Mutating an antibody against the MlfA carrier domain

A phenylalanine on a helix of the carrier domain of malformin synthetase MlfA, from Aspergillus homomorphus, offers its ring to an antibody Fv. Around it lie more aromatic side chains, a methionine and several aspartates.

The target: MPSTAAERKMQELVATVLGRGVSEIGMDDSFFYLGGDSVQAMRLVAEGRHQGLALSLRAIFDAPRLGDLAYRTTNLV

The starting Fv: VH: QVELVQSGAEVKKPGESLKISCKGSGYNFNLWFVGWVRQAPGKGLEWMGIILLIDGITRYSPSFQGQVTISADKSISTAYLQWSSLKASDTAMYYCATGRRRFFRLKYWGQGTLVTVSS VL: DIALTQPASVSGSPGQSITISCTGTSSDVRVWEYVSWYQQHPGKAPKLMIYDVSKRPSGVSNRFSGSKSGNTASLTISGLQAEDEADYYCSSPGKNPQYGVFGGGTKLTVL

Predicted structure:
């Protein structure tokens, strides 16, 4: 479960990209085990940037947990 | 129709370098991954690693990390598998493969490249 | 990483049903949701026969079916035919789901 604003924003982004309910997205989950694929990873990057986040494919691939991804992600503005 | 075409068979000596290729067509491979699978003669399949063509991001299975180099040239929809110094134990059939959704699910396969390393 | 164990060989007669097992050591139930099966004839590339435990890709005969129970996945081939004689590999995601792991393979002989 998310406990920071960054974690809640990541939860919402991932839910949107994967077409899942927000409550289905936990911070201990892997993007790829949740059903994310390479195309959806690229959509997550694009949507994150649209929402003002410095999200990259490398960051998604290197994060074992969504909580780790949220921690490493910085705002673009 | 998705198609993966690999470079031809290779006969090499220990210590030589080698780079084999896998060219994709029939789909936008820049949005896909390419995986490499090894099969030593008479042995089973071994997963080597993957690459995303668009960014060159690689992920190796633990047993192959540092053993080979996976690379790509996205302008020609081609992935590569490369050795800087071949060993006799590198003798194997090498397949490239891909799928649409999961990195661990290989729907489309190349025909294989036989690499023989012997003195 | 995750290890998958298959019998080295199985055999059956035309028309019979056979089952090939794939047993792993992983306790992560999510790994067992994504087991795949591949068929490989001699000299040919592998072909995906089953994914996500029990789903068949387009063009794969419904004689091929998959299931799981606990840490074991199974491939069942009903109405066995001579062309089913091949090597069969199970596969699952690795610890990192950005790569897979193959079982050791099972040679199916049709007698």
């Amino acid at each position: 479960m998310p406990s920071t604003a960054a974690e809640r924003k990541m939860q919402e982004l991932v839910a949107t990209v994967l077409g899942r309910g927000v409550s289905e997205i936990g911070m201990d989950d892997s993007f790829f085990y949740l059903g994310g694929d390479s195309v959806q990873a690229m959509r997550l990057v694009a949507e994150g940037r649209h929402q003002g986040l410095a999200l990259s494919l490398r960051a998604i691939f290197d994060a074992p947990r969504l909580g780790d991804l949220a921690y490493r992600t910085t705002n673009l503005v | 129709q998705v198609e993966l075409v690999q470079s031809g068979a290779e006969v090499k000596k220990p210590g030589e370098s080698l780079k084999i290729s896998c060219k994709g067509s029939g789909y936008n491979f820049n949005l896909w991954f390419v995986g490499w699978v090894r099969q030593a003669p008479g042995k089973g399949l071994e997963w080597m690693g993957i690459i995303l063509l668009i960014d060159g991001i690689t992920r190796y299975s633990p047993s192959f990390q540092g053993q080979v180099t996976i690379s790509a040239d996205k302008s020609i929809s081609t992935a590569y598998l490369q050795w800087s110094s071949l060993k006799a134990s590198d003798t194997a059939m090498y397949y490239c493969a891909t799928g649409r959704r999961r990195f661990f699910r290989l729907k489309y396969w190349g025909q294989g490249t036989l690499v023989t390393v012997s003195s | 990483d995750i290890a998958l164990t298959q019998p080295a060989s199985v055999s059956g007669s035309p028309g019979q049903s056979i089952t090939i097992s794939c047993t792993g050591t992983s306790s992560d139930v999510r790994v067992w949701e994504y087991v795949s099966w591949y068929q490989q004839h001699p000299g040919k590339a592998p072909k995906l026969m089953i994914y996500d435990v029990s789903k068949r890709p387009s063009g794969v005969s419904n004689r091929f079916s998959g299931s799981k129970s606990g840490n074991t996945a199974s491939l069942t081939i009903s109405g066995l035919q001579a062309e089913d004689e091949a090597d069969y590999y199970c596969s699952s995601p690795g610890k990192n789901p950005q790569y897979g792991v193959f079982g050791g393979g099972t040679k199916l002989t049709v007698l």

All structures and binding changes here come from a model's assessment of each interface, not from measurement. Numbering is sequential along each chain. Antibody residues are marked VH or VL, and unmarked residues are the target's. Each mutant is built on and compared with the best design so far, the reference.

VH F103Y/VL Y34F adds a hydroxyl to the CDR-H3 ring lying against F32, S38 and F61, and removes one from the CDR-L1 tyrosine that hydrogen-bonds to the Y33 backbone. The pair is computed to be unfavorable, and no reliable complex emerges. Either burying a hydroxyl or losing one could be costly.

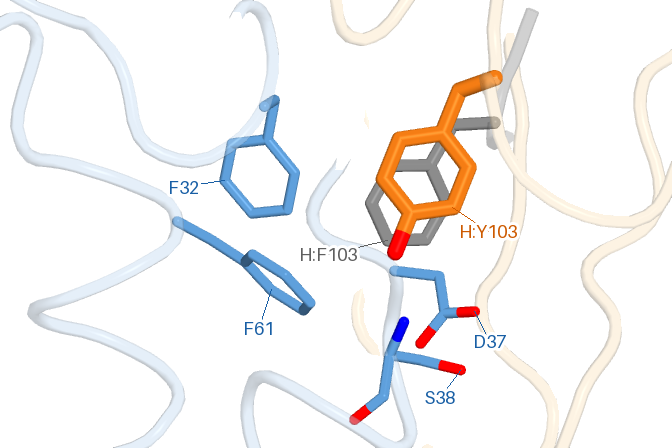
VH F103Y, with the old side chain gray, the new one orange, and target F32, D37, S38 and F61 blue. The close-ups each come from a single predicted structure, whose polar contacts are dashed; the text counts only contacts that most of the models share.

VH D55I/I57F/R102Y replaces an aspartate grazing L57, an isoleucine against L57, R58 and F61, and an arginine bonded to the F32 backbone. It is predicted to be tolerated, about level with the reference, which stays. VH I55 reaches L57 and F61, VH F57 covers R58, F61 and D62, and VH Y102 meets Y33 and G35. Lost hydrogen bonds and light-chain contacts may offset this packing.

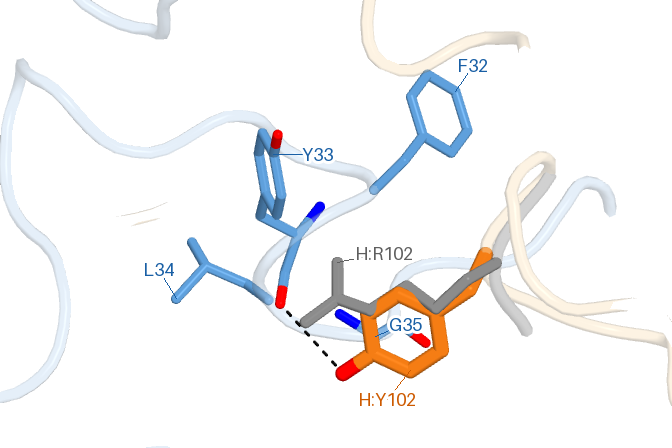
VH R102Y near target F32, Y33 and G35, with the old binder laid onto the new pose.

In VH R102F/F103Y with VL P97L, all the original residues touch F32, and the proline also meets Y33. The combination is predicted to be damaging, and its binding mode is uncertain. VH F103Y recurs here, making the hydroxyl a suspect, though it is not isolated.

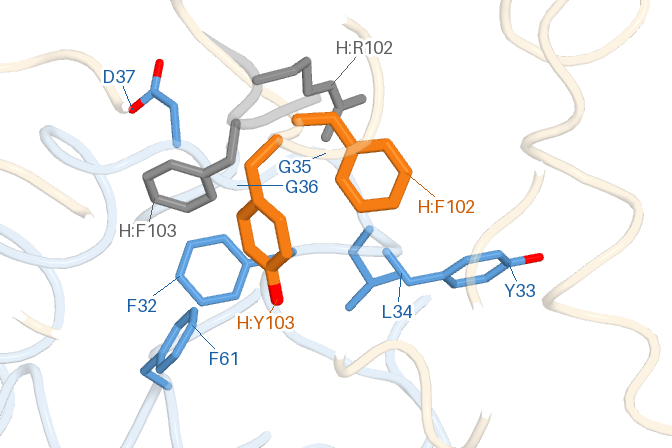
VH R102F/F103Y beside target F32, Y33, G35, D37 and F61.

VH R101N/VL Q98K alters the arginine salt-bridged to D37 and a CDR-L3 glutamine contacting F32 and F61. This is computed to be unfavorable. The model cannot place the antibody with confidence, but neutral asparagine cannot preserve a salt bridge, which may matter.

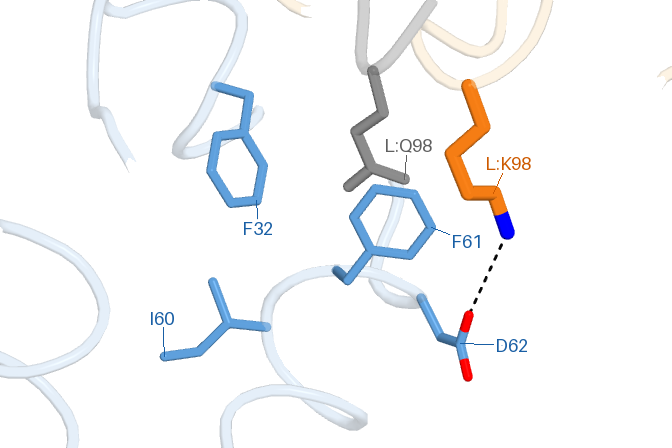
VL Q98K with target F32, I60, F61 and D62.

VH I57T/F103I changes side chains that both rest on F61, one from CDR-H2 and one from CDR-H3. The mutant is predicted to be damaging and yields no dependable structure. Smaller replacements, one of them polar, plausibly cover this hydrophobic patch less well.

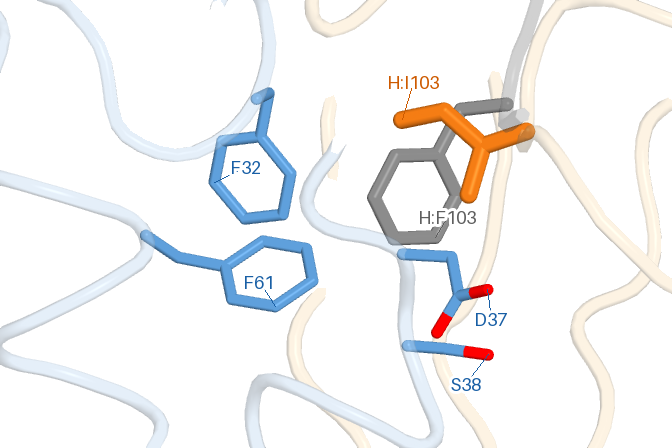
VH F103I laid onto the earlier pose, near target F32, S38 and F61.

VH L52Y/VL R30G enlarges a leucine touching F61 and removes a side chain touching Y33. The result is computed to be unfavorable. With no trustworthy pose, crowding at F61 and a looser CDR-L1 are only guesses.

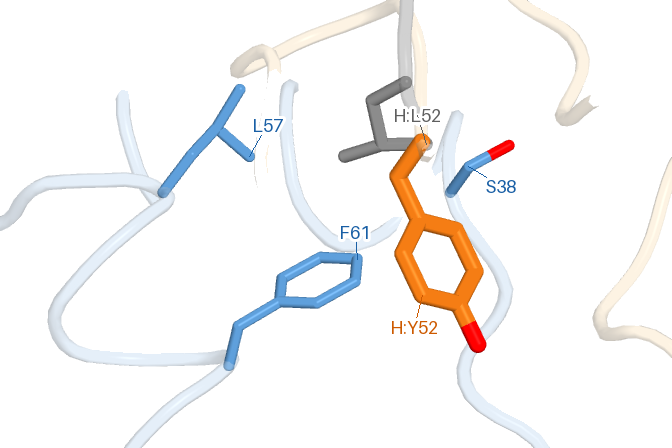
VH L52Y laid onto the earlier pose, near target S38, L57 and F61.

VH I57L/L106Y reshapes the isoleucine on L57, R58 and F61 and replaces a CDR-H3 leucine with no consistent target contact. It is predicted to be advantageous and becomes the reference. VH L57 holds R58 and F61, while VH Y106 also lacks a steady partner. Elsewhere VH F33 takes over from VH L52 on F61, and VH R101 gains V39 and a backbone hydrogen bond with S38, though bonds to F32 and F61 disappear. Either mutation might be helping the loops resettle.

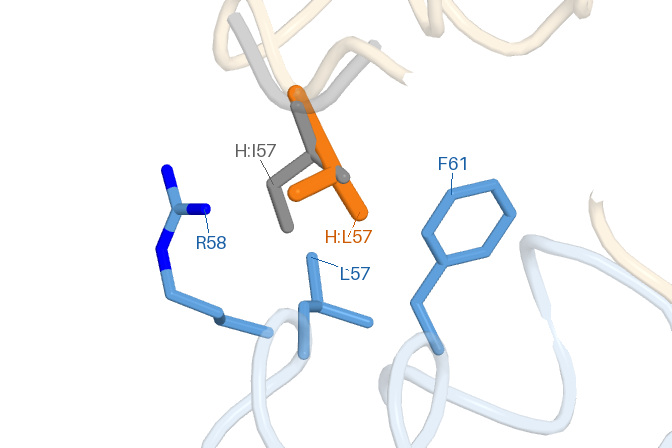
VH I57L against target L57, R58 and F61.

VH L31V/D55P/L57R changes the CDR-H1 leucine on S38 and M42, the aspartate near L57, and the new leucine on R58 and F61. It is computed to be strongly unfavorable, with no convincing complex. An arginine beside R58 could be repelled, and proline could distort CDR-H2.

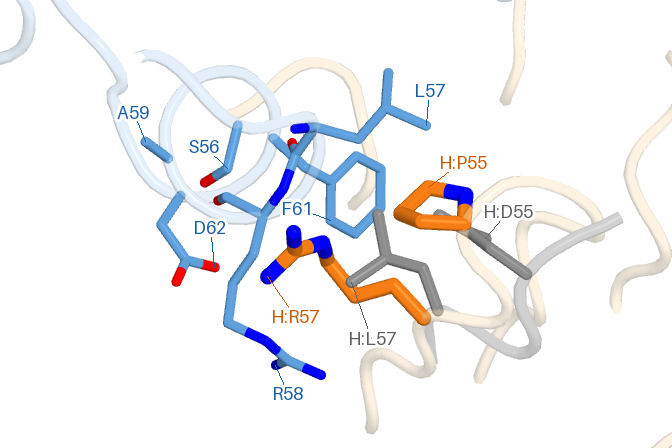
VH D55P/L57R laid onto the earlier pose, near target L57, R58, F61 and D62.

VH L31S/D55E shortens the leucine lying on M42 and lengthens the aspartate that just reaches L57. This pair is computed to be favorable and is carried forward. VH S31 gives up M42 but keeps the backbone bond to S38, VH E55 settles against L57, and VH R101 adds a bond to S38. Glutamate's extra methylene may supply useful reach.

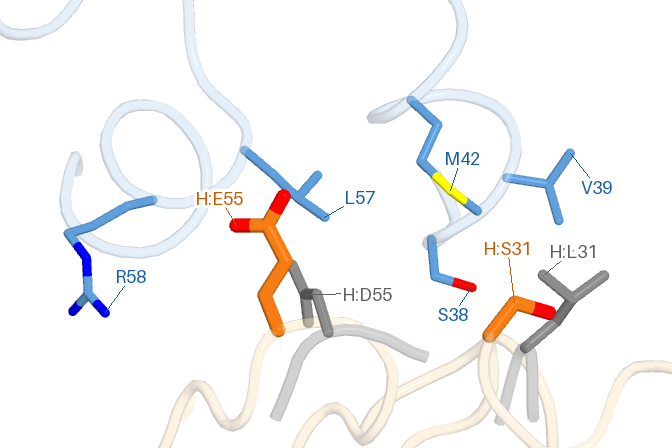
VH L31S/D55E with target S38, V39, M42, L57 and R58.

VH F33L/I54L replaces a ring on F61 and an isoleucine skimming M42 and L57. It is predicted to be damaging. Yet VH L33 still touches F61, VH L54 engages M42, and VH L52 and VH F103 gain F61. The contacts do not explain this result.

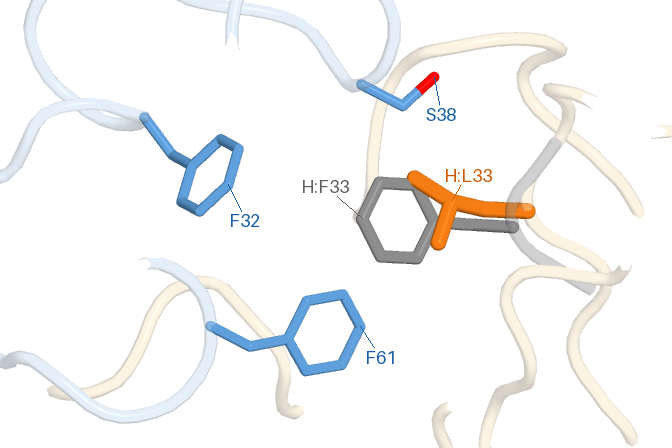
VH F33L beside target F32, S38 and F61.

VH I54V/F103R trims that same isoleucine and puts a charge in place of the ring on F32. The mutant is computed to be unfavorable. The antibody shifts: VH V54 meets S38, VH R103 bonds backbone to backbone with Y33, and VH R102 approaches the like-charged R20. VH S31, VH F33 and VH E55 lose their partners, suggesting that the ring helps anchor the pose.

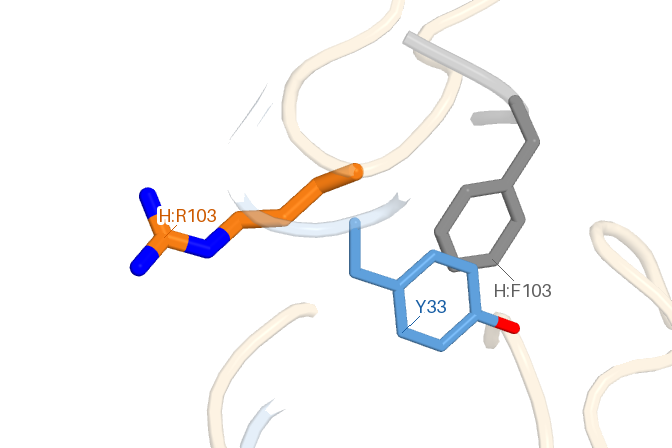
VH F103R near target Y33, with the old binder laid onto the new pose.

VH F33L/VL R30W changes the ring on F61 and an arginine that now bonds to the D28 backbone and pairs with D29. It is predicted to be severely damaging, leaving no credible pose. The earlier mutant containing VH F33L suffers less, so losing the salt bridge or adding tryptophan's bulk probably contributes.

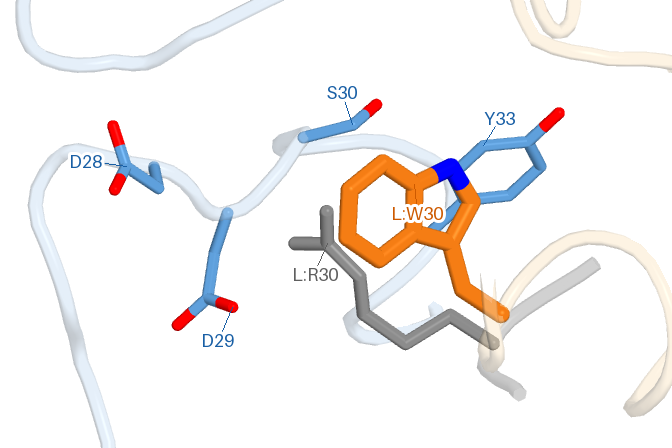
VL R30W with target D28, D29, S30 and Y33.

VH R101N/R102F replaces neighboring arginines, the first engaging D37, S38 and V39, the second bonded to the G35 backbone. This is computed to be highly unfavorable, and the new contacts cannot be read reliably. Both mutants containing VH R101N fare poorly, consistent with D37 needing a positive partner.

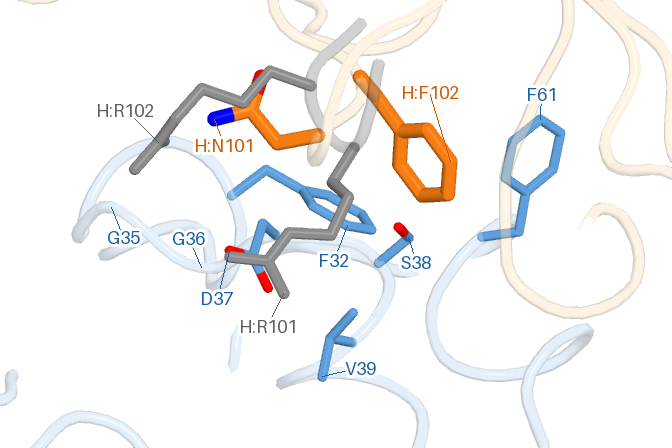
VH R101N/R102F near target G35, D37, S38 and V39.

VH S31I/L57D alters the serine bonded to S38 and the leucine against L57, R58 and F61. It is predicted to be very damaging, with no well-defined complex. Threonine, arginine and aspartate at VH 57 all accompany losses, which points to a need for nonpolar packing, although other mutations come with each.

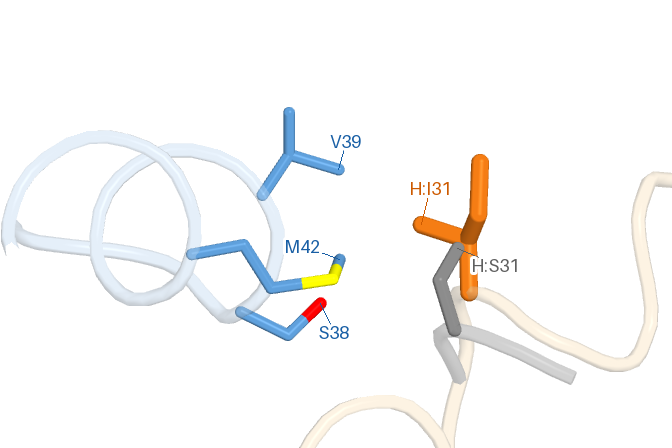
VH S31I laid onto the earlier pose, near target S38, V39 and M42.

VH S31V with VL Y34L/K95R changes that serine on S38, the tyrosine bonded to Y33, and a lysine brushing Y33. It is predicted to be advantageous and becomes the reference. VH V31 keeps the S38 bond and adds V39 and M42. VL L34 touches Y33 without the hydrogen bond, and VL R95 stays peripheral. VH F103 also gains Y33, and VL P97 gains P64. Valine's fit is a plausible contributor, which would put the earlier VH L31V loss down to its companion mutations.

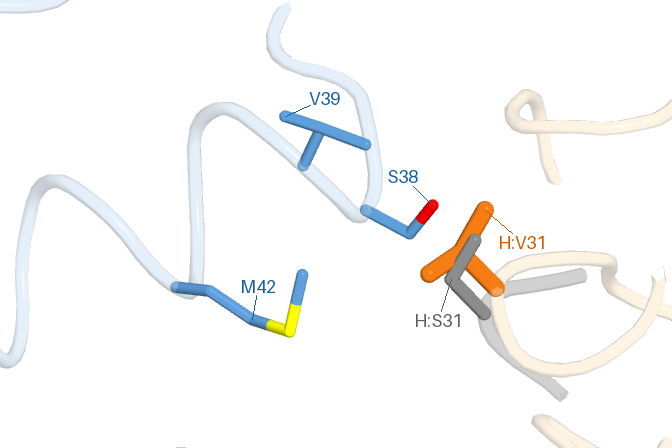
VH S31V against target S38, V39 and M42.

This is the best design overall, carrying VH L31V/D55E/I57L/L106Y and VL Y34L/K95R. It is computed to be far more favorable than the start, with moderate confidence in the modelled interface.

Its sequence: VH: QVELVQSGAEVKKPGESLKISCKGSGYNFNVWFVGWVRQAPGKGLEWMGIILLIEGLTRYSPSFQGQVTISADKSISTAYLQWSSLKASDTAMYYCATGRRRFFRYKYWGQGTLVTVSS VL: DIALTQPASVSGSPGQSITISCTGTSSDVRVWELVSWYQQHPGKAPKLMIYDVSKRPSGVSNRFSGSKSGNTASLTISGLQAEDEADYYCSSPGRNPQYGVFGGGTKLTVL

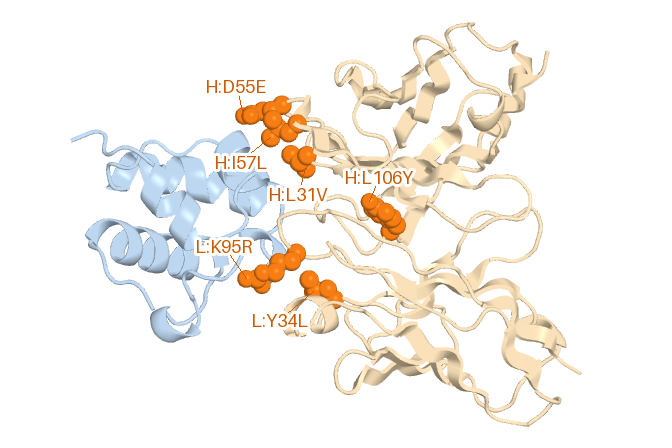
The final complex, with the target pale blue, the binder pale orange and side chains that differ from the start as orange spheres.

The predictions favor a hydrophobic center with charged edges, though no mutation is tested alone. In the center, they favor phenylalanines at VH 33 and VH 103 to cover F32, Y33 and F61, leucines at VH 52 and VH 57 against L57 and F61, and a compact valine at VH 31 beside V39 and M42. Y33 also takes packing from VL L34 and backbone bonds from CDR-L3. At the edges, they favor arginines facing aspartates: VH R101 with D37, VH R59 with D62, and VL R30 with D29. They argue against removing the arginines at VH 101 and VL 30, putting polar or charged residues at VH 57, and replacing either central phenylalanine.